Biochemist: The target is a ribbon-helix-helix domain-containing protein from Alphaproteobacteria: MQDVPSHKAASPTPASIIKHSVTIAGHATSISLESAFWDALKEIAEARTLSVAALIAEIDAARVESSPSRKNLSSAIRVYILRTVRK

The starting nanobody, numbered sequentially, is: EVQLVESGGGTVQPGGSLRLSCEVSGTISNVLARGWDRQAPGKQRELVATIMSSGLAFYADSVKGRFAISRDKDKNTVYLEMNNLKPEDTAVYYCDVLTYNPATGRFVPSWGQGTQVTVSS

Computed backbone of the complex, before any changes:
């Protein structure tokens, strides 16, 4: 007798890494963040009447003054979100 | 509900080392980040170190190269190794956990009671 495995509809976990390409100052930039952090960016951007790309550009500009490596942008976004949600 | 208990604080000389521990218990589903904040007298609480569920760690600029965050997944414990301590590191250190509820879209921060670290000569 064979059991047919049932697949539960998989919900993304908050910690699932999601990769998006975002255009910043005319350059496509690949950003990988947790699903929950993408959700937080969307909410923050909407509340500030910004696109997500514009919000990320703002974070990148503030970061570049102190740390010019683009490899650190995802972490700068994480710090921004953590500081925002922990208020 | 998440319960957080810090230990390992104390008084050390400049240049010294301490290792903080935080035992995490209770309901720990949907944990996004674990970490350490600190608050010196008369100052705002600041992020010190964070470790994501993926294992990615990041730090405040003031502690980079001196502090290392890690976790023991089996024991549900978060550690902060603090080396080359300076008087400006004097603060109450709080373990923190950030959970996320995808049904409501809400982040839920939790903190421990804190452990005192004093660096003085």
């Amino acid at each position: 007798m064979q059991d047919v495995p049932s697949h539960k509809a998989a919900s993304p976990t908050p910690a699932s890494i999601i990769k998006h390409s975002v255009t910043i100052a005319g350059h496509a930039t690949s950003i990988s963040l947790e699903s929950a952090f993408w959700d937080a960016l969307k909410e923050i951007a909407e509340a500030r009447t910004l696109s997500v790309a514009a919000l990320i550009a703002e974070i990148d500009a503030a970061r570049v003054e102190s740390s010019p490596s683009r490899k650190n942008l995802s972490s700068a976004i994480r710090v921004y979100i953590l500081r925002t949600v922990r208020k | 509900e998440v319960q957080l208990v810090e230990s390992g604080g104390g008084t050390v000389q400049p240049g010294g080392s301490l290792r903080l521990s935080c035992e995490v218990s209770g309901t720990i589903s949907n944990v996004l980040a674990r970490g350490w904040d600190r608050q010196a007298p008369g100052k705002q609480r600041e992020l010190v170190a964070t470790i994501m569920s993926s294992g990615l760690a990041f730090y405040a600029d003031s502690v980079k190269g001196r502090f290392a965050i890690s976790r023991d997944k089996d024991k549900n414990t978060v550690y902060l190794e603090m080396n080359n301590l300076k008087p400006e590191d004097t603060a109450v250190y709080y373990c923190d956990v950030l959970t996320y509820n995808p049904a409501t879209g809400r982040f839920v921060p939790s903190w421990g009671q804190g452990t005192q670290v004093t660096v003085s000569s």

Structural biologist: Every structure and binding effect here is computed rather than measured.

Biochemist: What do the binder replacements A33L in CDR1 and S53H in CDR2 do?

Structural biologist: The design is predicted to bind much more weakly. A33 only grazes target L82, and S53 target A15. The variant has no reliable pose; either larger side chain may crowd the interface.

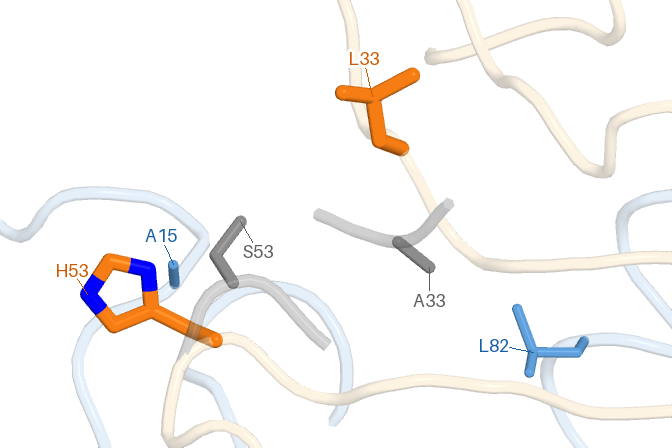
S53H and A33L, overlaid on the earlier pose near target A15 and L82, with old side chains gray, new ones orange and target residues blue. Only one of the repeated predictions is pictured each time, with dashes for its possible hydrogen bonds; some don't hold up in repeat predictions, and the text doesn't count them.

Biochemist: Back on the starting design, what about A103R and F107Y in CDR3?

Structural biologist: Predicted binding is weaker. A103 has no steady contact, while F107 lies against target A36, F37, A40 and V85. That nonpolar patch may dislike a hydroxyl, but the new pose is uncertain and the replacements are untested separately.

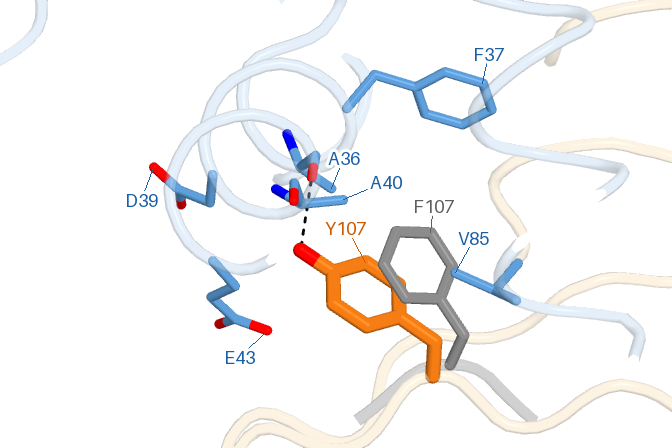
F107Y near target A36, F37, A40 and V85.

Biochemist: And M52A in CDR2?

Structural biologist: It is predicted to bind far more weakly, with no dependable pose. The flexible methionine rests against target E34, F37 and R78, and alanine is probably too short to fill that space.

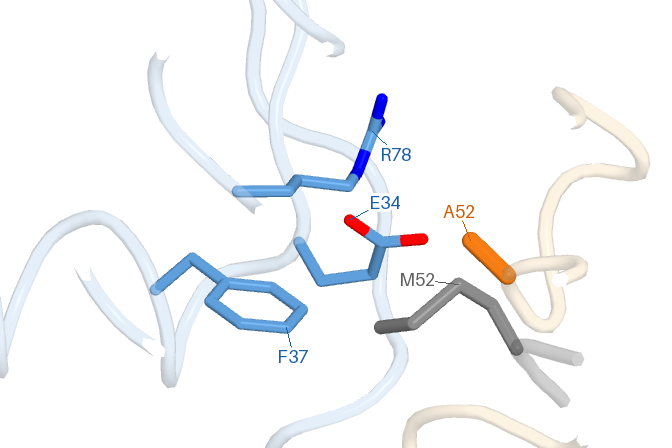
M52A near target E34, F37 and R78.

Biochemist: What about D96N in CDR3?

Structural biologist: This is predicted to bind more tightly and becomes the incumbent. A salt bridge to target R86 gives way to a hydrogen bond. Binder D37 already pairs with that arginine, so a neutral amide may suit better than another acid.

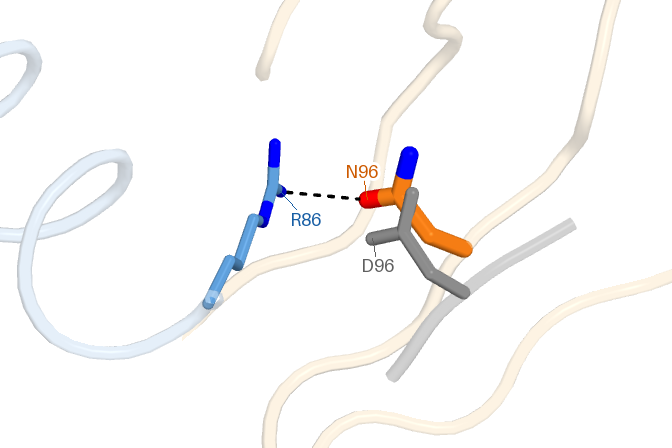
D96N beside target R86.

Biochemist: Next, L32I in CDR1 with F58E in CDR2?

Structural biologist: Predicted binding tightens, and both are kept. I32 retains target P14, A15 and F37 but leaves A36. F58 lies against target S75, R78, V79 and L82; glutamate gives up L82 but hydrogen-bonds to S75 and forms a salt bridge with R78. Those polar contacts may help, though neither replacement is isolated.

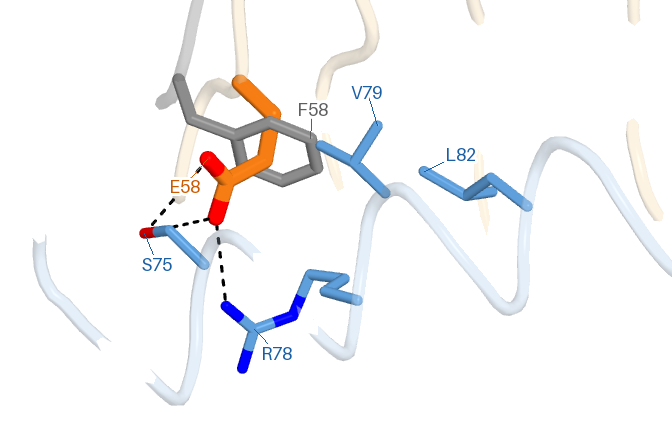
F58E near target S75, R78, V79 and L82.

Biochemist: How do A103H and F107I fare?

Structural biologist: Together they are predicted to bind more tightly, giving a new incumbent. Position 103 still has no steady contact. I107 keeps target F37, A40 and V85, while binder I32 picks up the A36 contact it drops. A compact hydrophobe may fit better, but the credit could be shared.

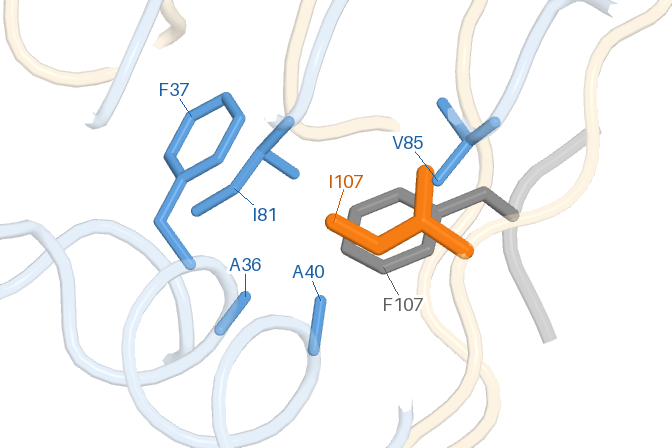
F107I near target A36, F37, A40 and V85.

Biochemist: And I32V with S53Q?

Structural biologist: Predicted binding is about the same, so the incumbent stays. The shorter valine loses target A36, while glutamine settles against target A15, which serine only brushes. These small changes may offset each other.

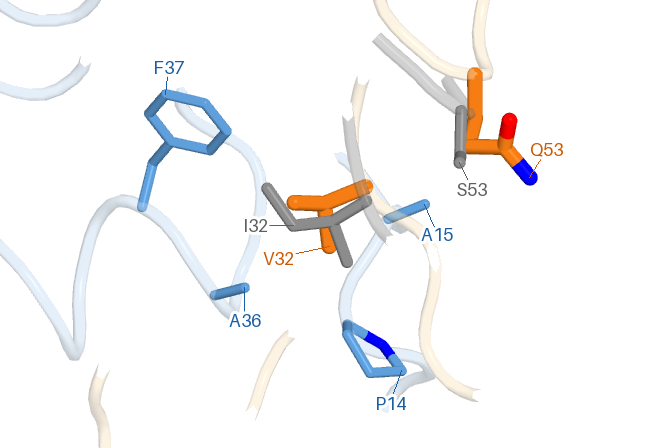
I32V and S53Q near target P14, A15, A36 and F37.

Biochemist: What about T50I in CDR2 and Y100R in CDR3?

Structural biologist: That design is predicted to bind much more weakly. Position 50 touches target L82 either way. Arginine keeps target P14 and A36 and trades tyrosine's hydrogen bond to D39 for a salt bridge, while binder I32 loses P14 and A36. Losing the ring may unsettle this corner, though T50I could contribute.

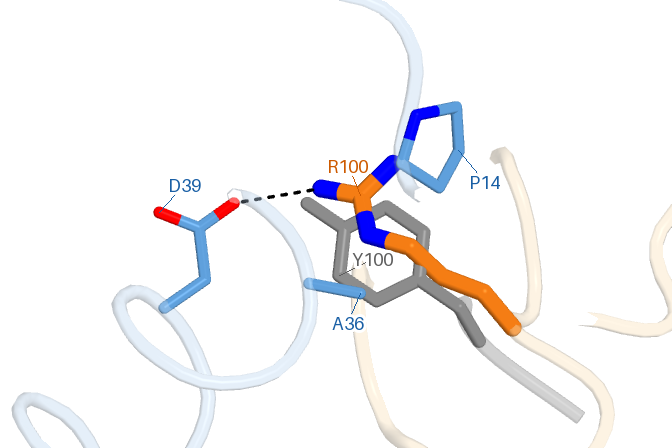
Y100R near target P14, A36 and D39.

Biochemist: Suppose we take E58F with I107Y?

Structural biologist: The prediction is far weaker binding. Phenylalanine forfeits the hydrogen bond to target S75 and the salt bridge to R78. Tyrosine hydrogen-bonds to the target backbone at A36 and A40 but loses F37. Either loss could be responsible.

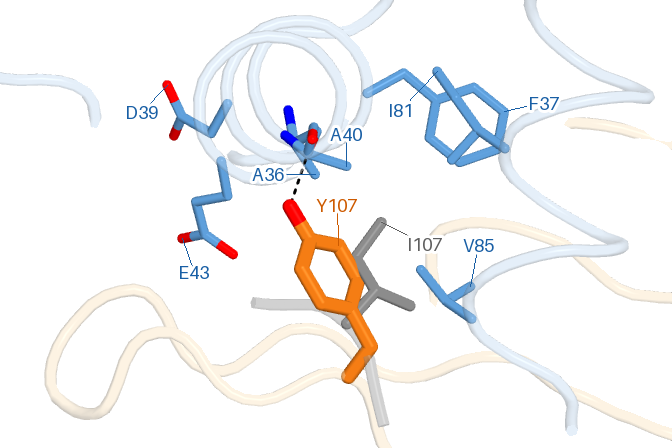
I107Y near target A36, F37, A40 and V85.

Biochemist: And R106K in CDR3?

Structural biologist: Predicted binding is essentially unchanged, and the incumbent stands. Both side chains are positive and only skim target E43, which probably explains the tolerance.

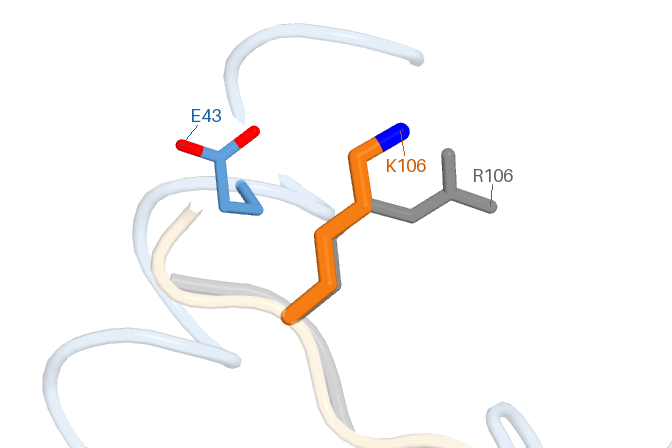
R106K beside target E43.

Biochemist: What of S53D and L56Y in CDR2, with G105Y in CDR3?

Structural biologist: It is predicted to bind about as tightly, so none is kept. Position 53 still grazes target A15. Y56 adds target R78 to leucine's I17 contact, and Y105 rests on target D39 and E43, which glycine scarcely reaches. Binder M52 loses E34 and R78, perhaps cancelling the gains.

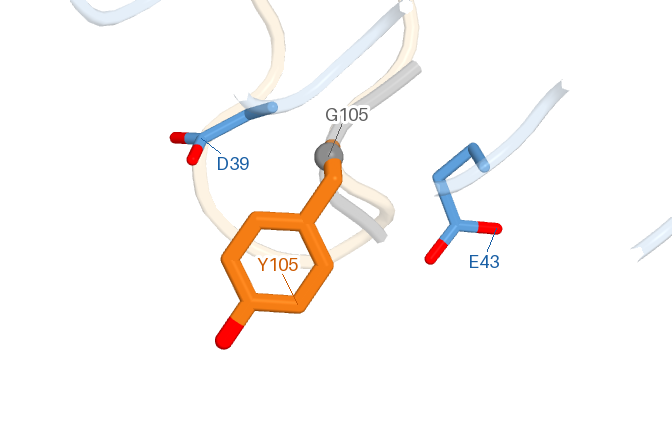
G105Y near target D39 and E43.

Biochemist: How about G105P alone?

Structural biologist: That one is predicted to bind more weakly. The glycine's faint contacts with target D39 and A40 disappear, and binder Y100 stops packing against D39. Proline's rigid backbone may distort the loop.

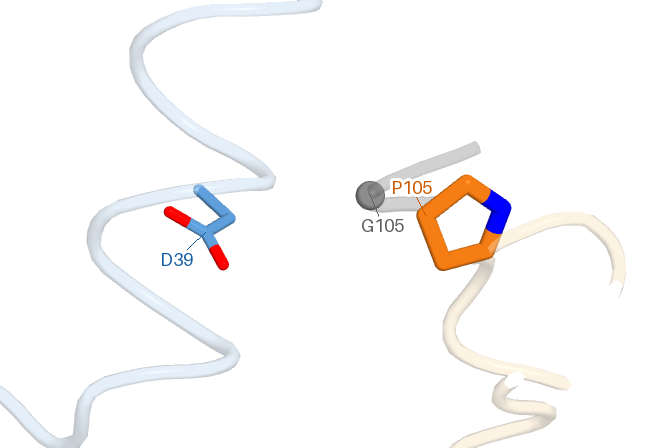
G105P beside target D39.

Biochemist: And L56R with T104A in CDR3?

Structural biologist: Predicted binding is much weaker, with no trustworthy pose. L56 lies against target I17, whereas T104 hardly reaches target E43. Arginine might be repelled by nearby target R78, but T104A cannot be excluded.

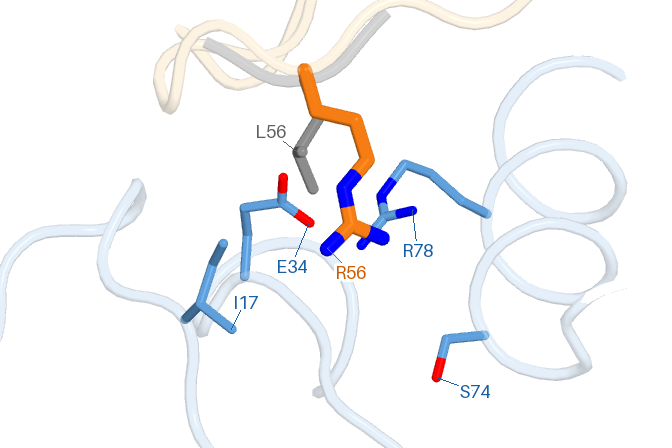
L56R, overlaid on the earlier pose near target I17, E34 and R78.

Biochemist: What happens with S54T and E58D, both in CDR2?

Structural biologist: The design is predicted to bind far more weakly and finds no settled pose. In the incumbent, S54 touches target I17 and hydrogen-bonds to E34, while E58 engages target S75 and R78. Added branching or a shorter acid could disturb these contacts.

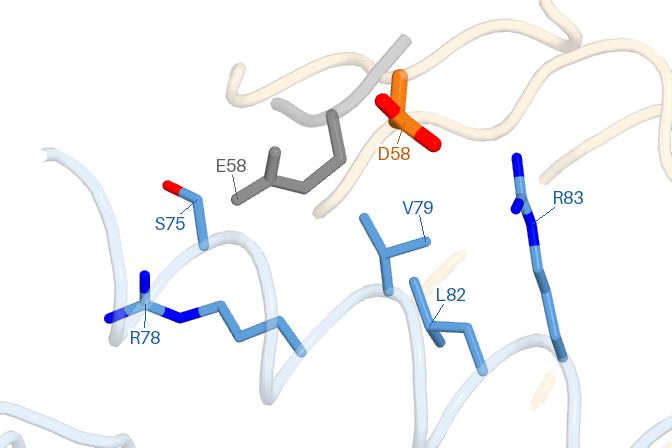
E58D near target S75, R78, V79 and L82.

Biochemist: And Y100E?

Structural biologist: Much weaker binding is predicted. Glutamate keeps target P14 but loses A36 and the hydrogen bond to D39. It also places a negative charge beside that aspartate, so repulsion probably compounds the lost packing.

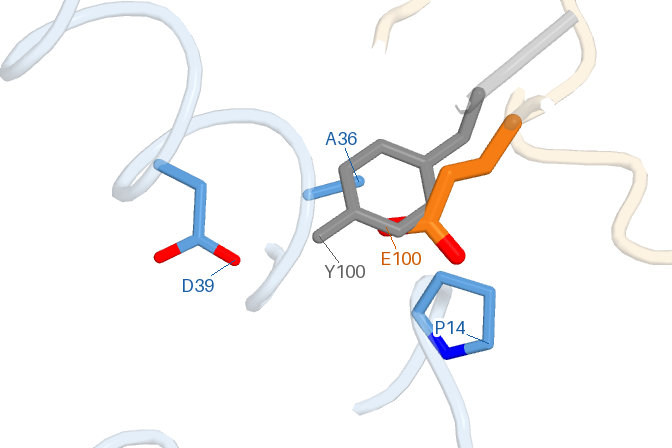
Y100E near target P14, A36 and D39.

Biochemist: What does E58D do by itself?

Structural biologist: It is predicted to bind far more weakly. Aspartate keeps target V79 but loses S75, R78 and L82. The charge is the same, so glutamate's extra reach appears to matter.

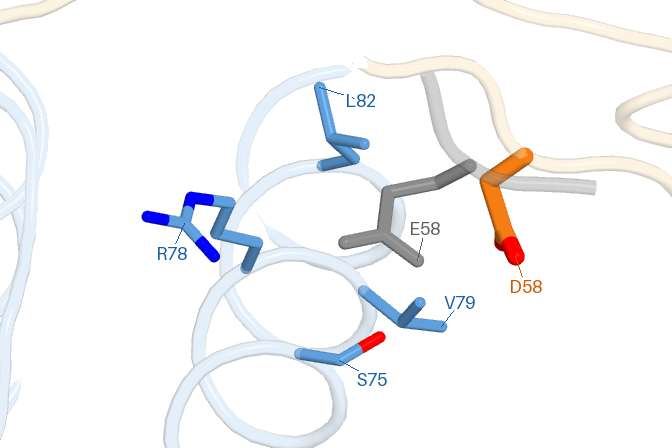
E58D near target S75, R78, V79 and L82.

Biochemist: And E58A, G105A and R106G together?

Structural biologist: Predicted binding is much weaker. A58 merely brushes target V79 and L82, without the bonds to S75 and R78. A105 meets target E43, while G106 loses its faint contact there. The loss at 58 fits the aspartate result, though the CDR3 replacements may contribute.

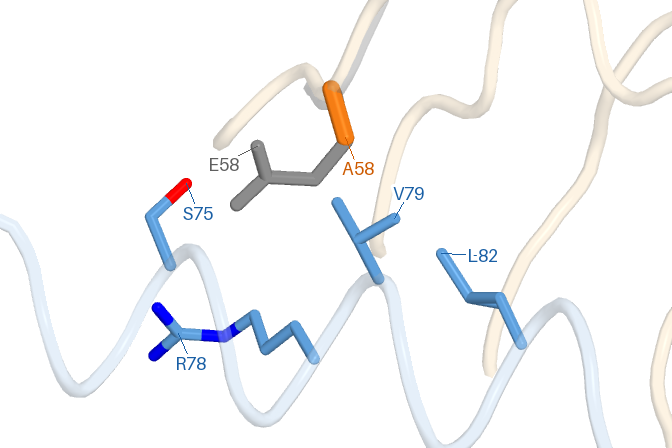
E58A near target S75, R78, V79 and L82.

Biochemist: What about S54A and Y59H in CDR2, with L98A in CDR3?

Structural biologist: This design is predicted to bind more tightly, and all three enter the incumbent. A54 gives up target I17 and E34, position 59 has no steady contact either way, and A98 leaves target V85 and R86, just grazing L82. Those contacts do not explain the gain. Smaller side chains may let CDR1 settle closer, since binder I32 gains target A15 and E34, and A33 now packs against L82.

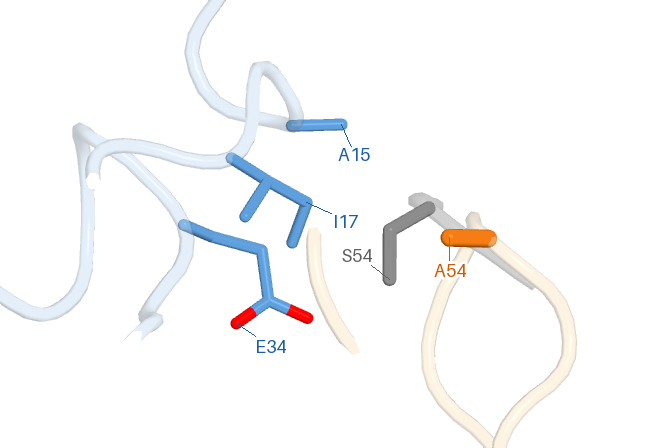
S54A near target A15, I17 and E34.

Biochemist: And I107Y alone?

Structural biologist: It is predicted to bind much more weakly, with no reliable pose. Isoleucine sits against target A36, F37, A40 and V85, where tyrosine is probably too bulky and polar.

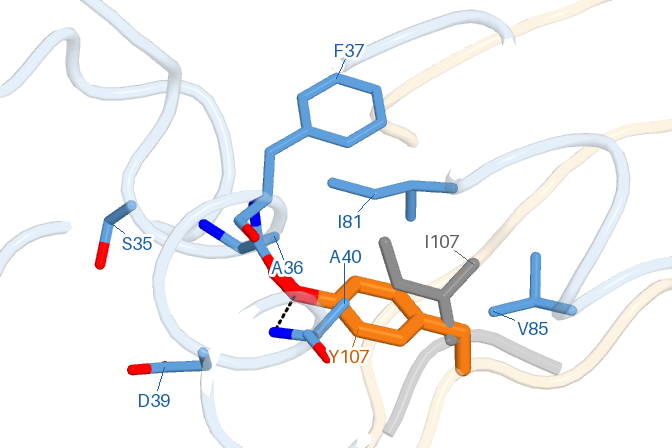
I107Y near target A36, F37, A40 and V85.

Biochemist: Which design is best overall?

Structural biologist: The incumbent, carrying L32I, S54A, F58E, Y59H, D96N, L98A, A103H and F107I. It has a confidently modelled interface and is predicted to bind far more tightly than the start: EVQLVESGGGTVQPGGSLRLSCEVSGTISNVIARGWDRQAPGKQRELVATIMSAGLAEHADSVKGRFAISRDKDKNTVYLEMNNLKPEDTAVYYCNVATYNPHTGRIVPSWGQGTQVTVSS

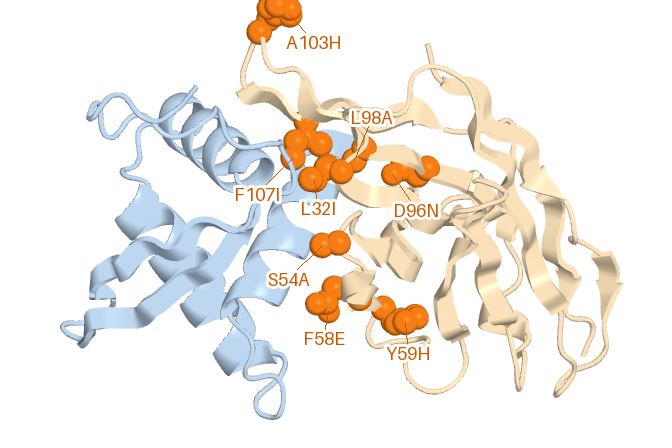
The final complex, with the target pale blue, the binder pale orange and side chains differing from the start as orange spheres.

Biochemist: So what does this target want from a binder?

Structural biologist: The predictions favor nonpolar side chains over the target's helical surface around A36, F37, A40, L82 and V85: isoleucine at binder 32 and 107, and a long methionine at 52. Binder Y100 covers target P14 and A36 while hydrogen-bonding to D39. Binder 58 favors glutamate, which reaches target S75, although its salt bridge to R78 is absent from the final model. Target R86 is best met by binder D37 and a neutral N96. Alanines at binder 54 and 98 are favored as part of a combination.

On the binder, the predictions argue against tyrosine at 107, alanine at 52, a shorter side chain at 58, proline at 105 and charge at 100, especially an acid beside target D39.